# An antibody against the helices and loop of a TIR domain

How can one binding surface satisfy oily side chains, charged groups and exposed backbone at once? That was the problem posed by this site on a TIR domain-containing protein from unclassified Bdellovibrionales, where helices mixing leucines with charged residues lay beside a polar loop. Every structure and binding effect described here was computed, and none was measured.

The target sequence: MKSIYICHDKSDIFHANQIKNMFELENIVCENLNQADVYLFIFSDSANRSKKVLDELQKIVSLDKKFLTLKYTDKIPSDELSFYIGATQWMDMNKEQSMRDLLSKVLHQIR

The starting antibody Fv: VH: EVQLQESGPSLVKPSQTLSLTCSVTGDSITSGFWSWIRKFPGNKLEYMGYISLLGTGTYHPSLKSRISITRDTSKNQHYLQLSSVTTEDTATYYCANHDFEYWGEGTLVTVSA VL: DIVLTQSPATLSVTPGDSVSLSCRASQSIYSNLHWYQQKSHESPRLLIKYANKLESGIPSRFSGSGSGTDFTLSINSVETEDFGMYFCQQDYPLFLTFGGGTKLEIK

The predicted pose of the binder on its target:
């Protein structure tokens, strides 16, 4: 069974739930941070200021897991976030990629 | 170059199952996902659903009880089945790739007694 | 479902005129709005992705603008080959929808 973890600030729950529901239709479940196959990060204005997000990204990196950054803002990442997300793959969910593009990208990764 | 072609009967009776085939050349159907769209008389377009590269069909809620999208990877084809059709299902049916750059030519299906 | 409302339903113009077609979404879809042309007896043809990104092979007289809920397709100096149907389409949520279309016809 393939699984995902979505790292997001509390205020981004609407986007997180959309992504969760999409993957559940493919029988891909959300798992806890320690045991997921694919890691997604919702980057938003609020994520830029979120201690929860920073703590979780530190943990994901400590597990030697790659994550995909889903960009929902034009703002520049904070210095702390830039350390973790600067070398990741990015998808601009507001201007360049759709939910179907995200689905395709993740499904190719977990095959 | 990717090419798609719909095929199937042009006339279906009410209460029967509409069955269409989409034949794909120039790409493997397991490398992406593929959609079905229909165009009603009066030019209204409706997204019906897709089949993912994992072979999972996902359908618009308004059709979920009547629709099935499946595939045969050895033939590089995917299939639409729509059960319990009525005259309101009369439309031109298209298959397309996931970003809608490539569409089939479309096939008109008339539901009539 | 997100409803896309296109206006006007029909637009009658003379070749050489410049026109704008409107698409309004029932809720914010950011820039996840795409434009298609469909001529009689043809399949839809993608013109613009993500509100303003012109597809390869589409003439530069076509352009798009907008974000959020209000979007516009512009055709600068309409040519005779441009007459036909124009649809907007959103794919922000998983279940995408199309607008009702605008018919561009010769005056």
């Amino acid at each position: 069974m393939k699984s995902i973890y979505i790292c997001h600030d509390k205020s981004d729950i609407f986007h997180a739930n959309q992504i969760k529901n999409m993957f559940e239709l493919e029988n891909i479940v959300c798992e806890n941070l320690n045991q997921a196959d694919v890691y997604l990060f919702i980057f938003s204005d609020s994520a830029n200021r979120s201690k929860k997000v920073l703590d979780e990204l530190q943990k994901i990196v400590s597990l030697d897991k790659k994550f995909l950054t889903l960009k929902y803002t034009d703002k520049i990442p904070s210095d702390e976030l830039s350390f973790y997300i600067g070398a990741t793959q990015w998808m601009d969910m507001n201007k360049e990629q759709s939910m179907r593009d995200l689905l395709s990208k993740v499904l190719h990764q977990i095959r | 170059e990717v090419q798609l072609q719909e095929s199937g009967p042009s006339l279906v009776k009410p209460s029967q199952t509409l069955s269409l085939t989409c034949s794909v050349t120039g790409d493997s159907i397991t490398s992406g996902f593929w959609s079905w769209i229909r165009k009603f008389p009066g030019n209204k377009l409706e997204y019906m659903g897709y089949i993912s590269l994992l072979g999972t069909g996902t359908y618009h809620p308004s059709l979920k009880s009547r629709i099935s999208i499946t595939r045969d990877t050895s033939k590089n084809q995917h299939y639409l089945q729509l059960s319990s059709v009525t005259t309101e299902d009369t439309a031109t049916y298209y298959c397309a790739n996931h970003d809608f750059e490539y569409w089939g030519e479309g096939t008109l299906v008339t539901v009539s007694a | 479902d997100i409803v896309l409302t296109q206006s006007p339903a029909t637009l009658s113009v003379t070749p050489g005129d410049s026109v704008s077609l409107s698409c309004r979404a029932s809720q914010s879809i950011y820039s996840n709005l795409h434009w298609y042309q469909q001529k009689s007896h043809e399949s839809p043809r993608l013109l613009i992705k993500y509100a303003n990104k012109l597809e390869s092979g589409i003439p530069s007289r076509f352009s798009g603008s907008g974000s959020g809920t209000d979007f516009t397709l512009s055709i600068n100096s309409v040519e005779t080959e441009d007459f036909g149907m124009y649809f907007c389409q959103q794919d922000y949520p998983l279940f995408l929808t199309f607008g009702g279309g605008t018919k561009l016809e010769i005056k």

Numbering runs sequentially along each chain. Antibody residues are marked heavy or light, and all others belong to the target. A script chose the mutations, and each round was built on the current lead and compared with it.

## The central helix and its approaches

Round one made heavy Leu53→Ile in CDR-H2, where the leucine packed against Leu107, His108 and Arg111. The variant scored far below the starting design, and no reliable pose emerged. Isoleucine is just as oily but branches closer to the backbone, so shape may have mattered here.

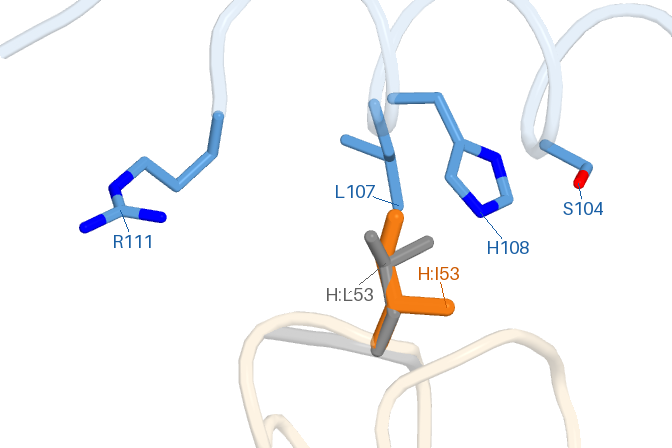
Heavy Leu53→Ile beside Leu107, His108 and Arg111, with the old side chain in gray, the new one in orange and target residues in blue. These views use one predicted model apiece and draw its polar contacts as dashes; the text follows the consensus of the predictions, so the two can differ.

Round two tried light Asp91→Glu in CDR-L3. The aspartate rested against Ser98 and formed a salt bridge with Arg100. The mutation was predicted to weaken binding greatly, leaving the complex without a settled arrangement. Since the charge was preserved, the extra methylene may have carried the carboxylate past its best position.

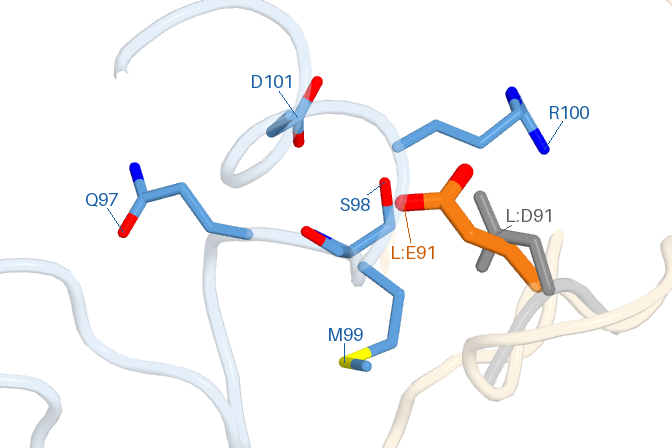
Light Asp91→Glu near Ser98 and Arg100, with the variant laid onto the earlier pose.

Round three combined heavy Leu53→Gly/light Tyr92→Phe. The leucine lay on the helix around Leu107, while the tyrosine, in CDR-L3, hydrogen-bonded to His15 and Gln18. The pair was computed to be highly unfavorable and gave no dependable pose. Glycine removed a packing side chain and phenylalanine a hydroxyl, and either loss could have been responsible.

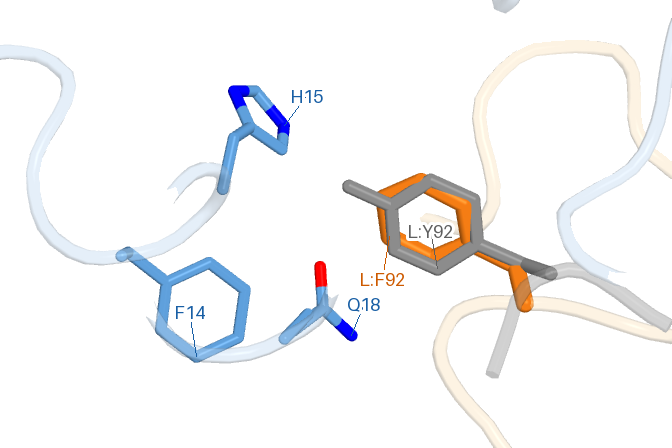
Light Tyr92→Phe near Phe14, His15 and Gln18, with the variant superimposed on the earlier pose.

Round four made heavy Thr56→Ser/light Tyr92→Phe, changing the same tyrosine along with a CDR-H2 threonine that both touched and hydrogen-bonded to Glu26. This too scored far below the starting design, with its placement uncertain. The shared mutation cast suspicion on losing the tyrosine hydroxyl, although it was never tested alone.

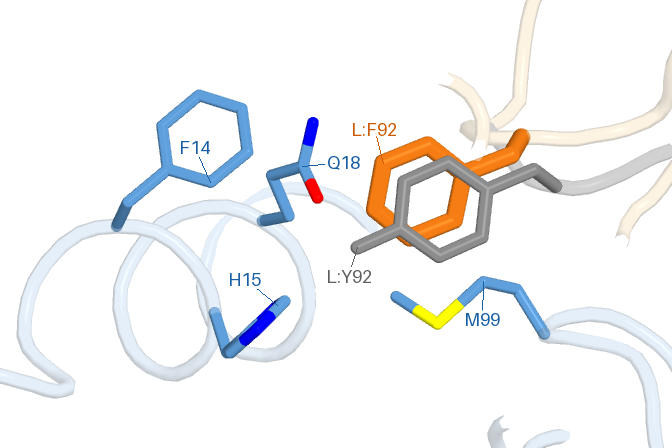
Light Tyr92→Phe beside Phe14, His15 and Gln18.

## The loop and the neighboring helical faces

Round five paired heavy Phe33→Leu/light Tyr50→Phe. Heavy Phe33, in CDR-H1, touched Ser104. Light Tyr50, in CDR-L2, lay along Lys95, Glu96 and Gln97, hydrogen-bonding to Asp101 and the backbone of Glu96 and Ser98. The pair was predicted to strengthen binding and became the current lead.

Heavy Leu33 reached Leu103 as well as Ser104, and light Phe50 kept the loop packing without the hydrogen bonds. Heavy Leu53 also gained Ser104, and light Lys53 met Lys95. Better packing may have outweighed the polar losses, but neither mutation could be credited separately.

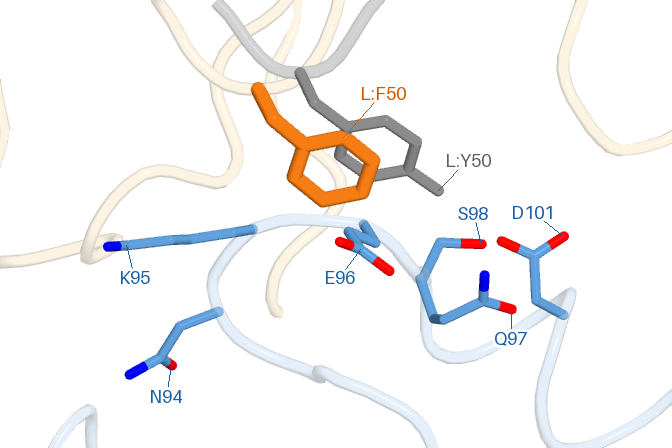
Light Tyr50→Phe against Lys95, Glu96 and Gln97, with Ser98 and Asp101 nearby.

In round six, light Leu94→Tyr replaced a CDR-L3 leucine that leaned on Met22. It was predicted to be strongly deleterious, and no convincing pose was found. A long, rigid ring may have been too much for that space.

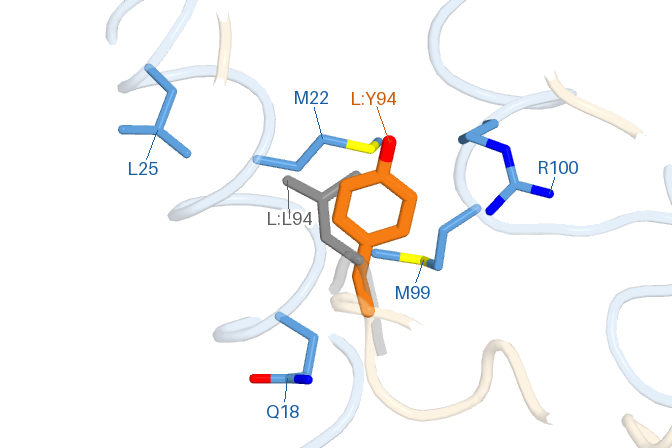
Light Leu94→Tyr near Met22 and Leu25, with the variant laid onto the earlier pose.

Round seven changed the same Met22 contact with light Leu94→Asn. The design fell far below the current lead, again without a trustworthy pose. Asparagine is close to leucine in size but polar, so together these rounds suggested a need for both moderate size and nonpolar character.

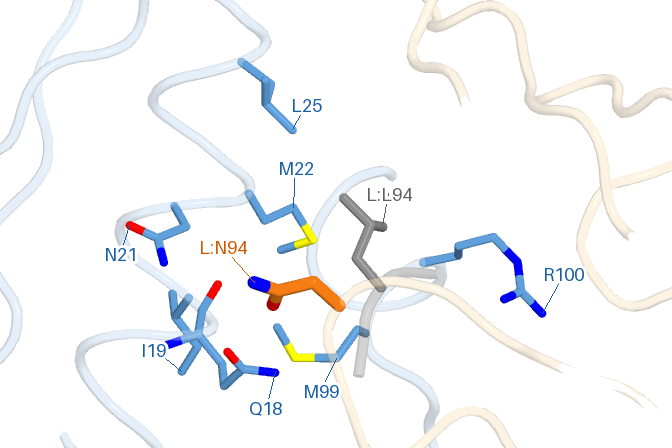
Light Leu94→Asn near Gln18, Met22 and Leu25, with the variant overlaid on the earlier pose.

Round eight turned to CDR-H2 with heavy Tyr50→Val. In the current lead, this tyrosine packed on Leu103. The mutation was computed to be unfavorable. The antibody adopted a different pose, with the valine touching Leu25, perhaps because the short side chain could no longer reach Leu103.

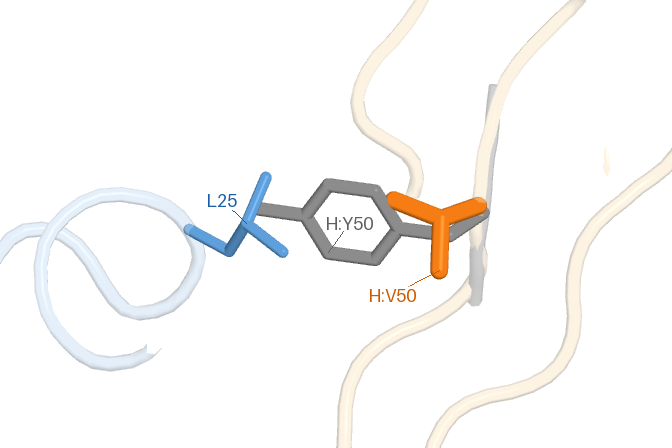
Heavy Tyr50→Val near Leu25, with the old binder laid onto the new pose.

Round nine made light Phe50→Pro, at the ring lying along Lys95, Glu96 and Gln97. Predicted binding weakened sharply, and the pose was unresolved. Tyrosine and phenylalanine had both covered this stretch, whereas proline offers little surface and constrains its own backbone. Either property could have hurt.

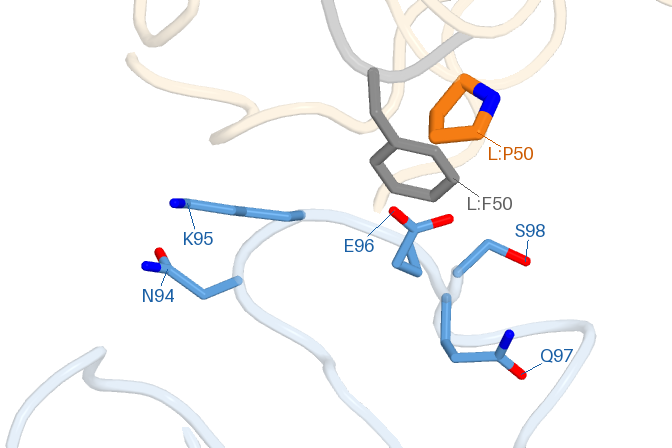
Light Phe50→Pro beside Lys95, Glu96 and Gln97.

Round ten revisited the Leu103 contact with heavy Tyr50→Ile. It scored far below the current lead and yielded no reliable complex. Neither branched aliphatic residue had replaced the tyrosine successfully, suggesting that the ring's reach or shape mattered. The contacts did not explain why isoleucine fared worse than valine.

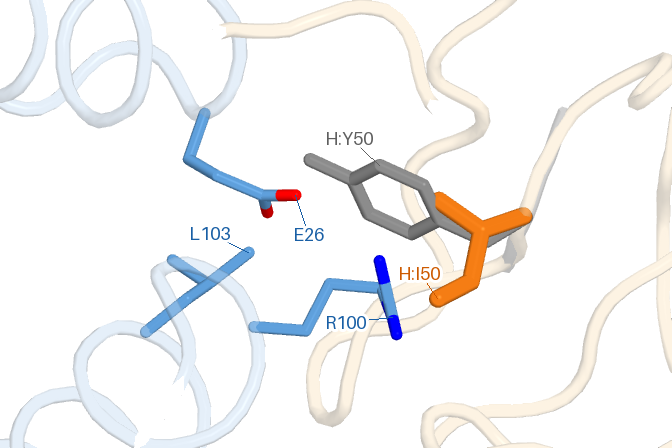
Heavy Tyr50→Ile near Glu26, Arg100 and Leu103, with the variant placed on the earlier pose.

Round eleven introduced light Asn32→Leu in CDR-L1, where the asparagine by then hydrogen-bonded to the backbone of Met93. The mutation was predicted to be beneficial and was carried forward.

The leucine packed against Asn94. Its neighbor, light Ser31, regained a backbone-to-backbone hydrogen bond with Asn94 seen in the starting design and touched Lys95, while light Lys53 lost that lysine. The leucine probably helped seat CDR-L1 against the loop. Even polar residues offer surface that a nonpolar side chain can cover.

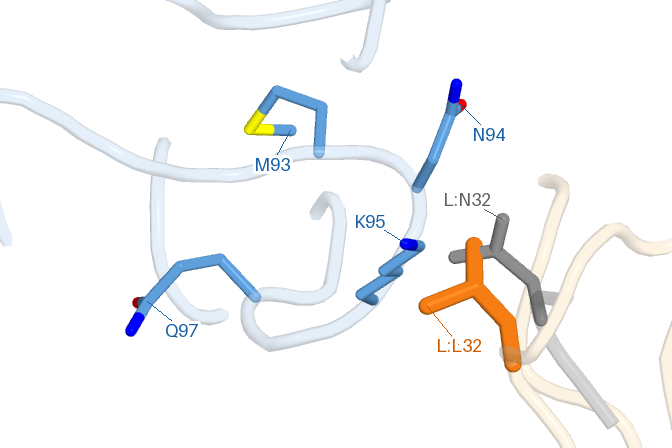
Light Asn32→Leu beside Met93, Asn94 and Lys95.

## Around Glu26 and Leu107

Round twelve combined heavy Leu54→Ile/light Ser31→Thr. The CDR-H2 leucine touched Leu107, and the serine made the Asn94 and Lys95 contacts just described. The pair was computed to be very unfavorable.

Heavy Ile54 still touched Leu107, but light Thr31 traded the backbone pairing for a different hydrogen bond to the Asn94 backbone and lost Lys95. Light Leu32 left Asn94, and heavy Leu33 left Ser104. Meanwhile, heavy Tyr50 and heavy Thr58 bonded to Glu26, the latter also touching Leu25. Branching near the backbone at either position may have shifted the fit.

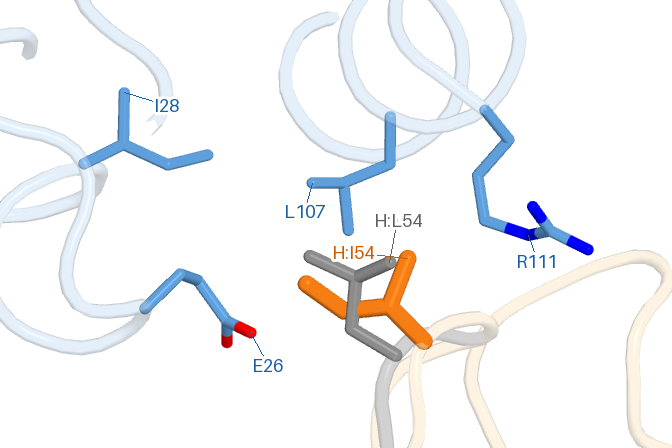
Heavy Leu54→Ile near Glu26, Leu107 and Arg111.

Round thirteen tested heavy Ser52→Asn, at a CDR-H2 hydroxyl bonded to Glu26. It was predicted to weaken binding substantially.

The asparagine kept that bond and touched Leu107, while heavy Tyr50 and heavy Thr58 made the same new contacts as in round twelve. However, heavy Leu54 lost Leu107, heavy Thr56 lost its bond to Glu26, and heavy Leu33 lost Ser104. The larger amide apparently displaced its neighbors, and the added hydrogen bonds did not compensate.

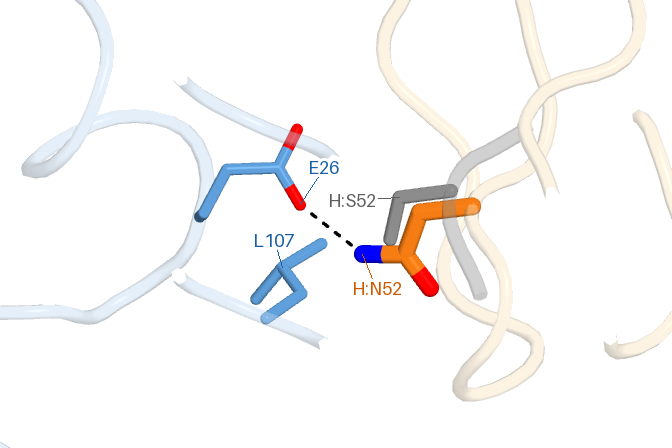
Heavy Ser52→Asn beside Glu26 and Leu107.

Round fourteen made heavy Leu53→Pro/light Tyr92→Asn. The leucine still covered Leu107, His108 and Arg111, and the tyrosine bonded to His15. The variant scored far below the current lead, with no credible pose. Proline may have distorted CDR-H2, or asparagine may have fallen short of His15, and the two effects could not be separated.

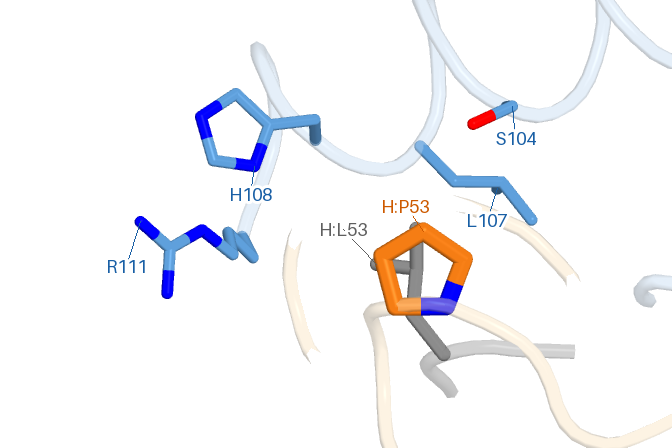
Heavy Leu53→Pro near Ser104, Leu107, His108 and Arg111.

## The helix facing CDR-L3

Round fifteen made light Pro93→Leu, at a position with no consistent target contact. The mutation was computed to be favorable, giving a new current lead.

The leucine packed against Phe14 and Gln18. Light Tyr92 added packing on His15 and light Asp91 on Ser98, although heavy Leu33 lost Leu103. The gain plausibly came from covering unused surface, perhaps helped by releasing proline's backbone constraint.

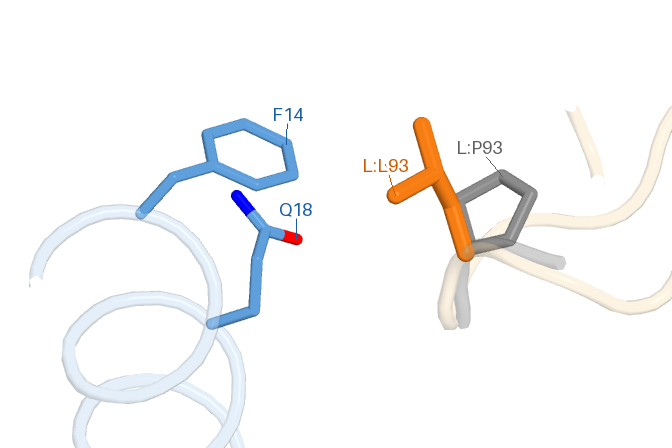
Light Pro93→Leu beside Phe14 and Gln18.

Round sixteen combined light Tyr92→Leu/light Leu94→Phe. The tyrosine packed on Phe14 and His15 and hydrogen-bonded to the latter, while the leucine touched Met22. The pair was predicted to be severely deleterious.

Light Leu92 kept only Phe14, and light Phe94 spanned Met22 and Leu25. Heavy Leu33 exchanged Arg100 for Leu103, light Ser31 lost Lys95, and heavy Tyr50 and heavy Thr58 again picked up Glu26 and Leu25, respectively. Losing His15, accommodating a larger ring, or both may have unsettled the interface.

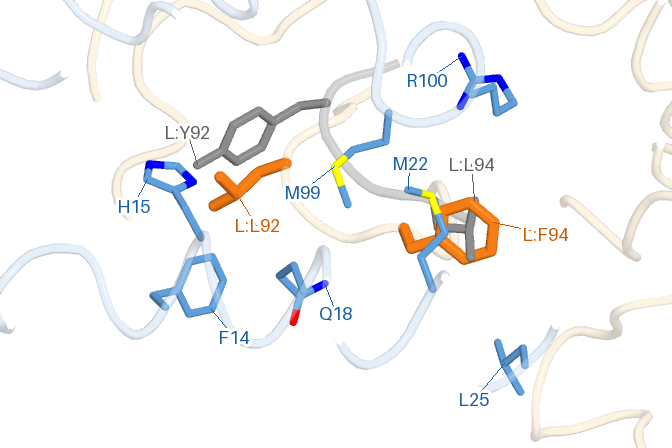
Light Tyr92→Leu/light Leu94→Phe near Phe14, His15, Met22 and Leu25.

## The whole interface

The best design came from round fifteen and carried heavy Phe33→Leu/light Asn32→Leu/light Tyr50→Phe/light Pro93→Leu. It scored far above the start, and its interface was predicted with confidence.

Its sequence: VH: EVQLQESGPSLVKPSQTLSLTCSVTGDSITSGLWSWIRKFPGNKLEYMGYISLLGTGTYHPSLKSRISITRDTSKNQHYLQLSSVTTEDTATYYCANHDFEYWGEGTLVTVSA VL: DIVLTQSPATLSVTPGDSVSLSCRASQSIYSLLHWYQQKSHESPRLLIKFANKLESGIPSRFSGSGSGTDFTLSINSVETEDFGMYFCQQDYLLFLTFGGGTKLEIK

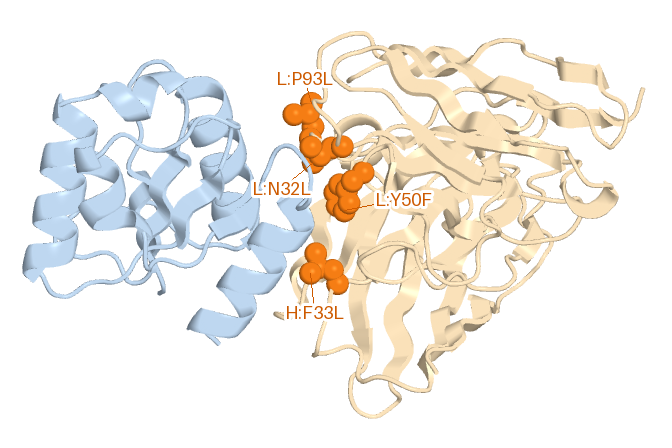
The final complex, with the target in pale blue, the antibody in pale orange and side chains that differ from the start as orange spheres.

On the helix from Arg100 to His108, the predictions favored leucines at heavy 33, 53 and 54 and tyrosine at heavy 50, though the choices at heavy 33 and 54 were tested only in pairs. Heavy His98 and heavy Phe100 also met Arg100 but were never varied. Along the loop from Asn94 to Gln97, the preference was for leucine at light 32 and an aromatic ring at light 50, with light Ser31 pairing backbones. From Phe14 to Met22, it was for leucines at light 93 and 94.

The favored polar contacts were short side chains at the charges, with light Asp91 facing Arg100 and heavy Ser52 and heavy Thr56 facing Glu26. Light Tyr92 at His15 also looked worth keeping, although it was never changed alone.

The predictions argued against lengthening light Asp91 or heavy Ser52, shrinking the rings at heavy 50 and light 50, putting aromatic or polar residues at light 94, and assuming that isoleucine could stand in for leucine. What they favored was well-fitted nonpolar packing around a few precisely placed polar contacts.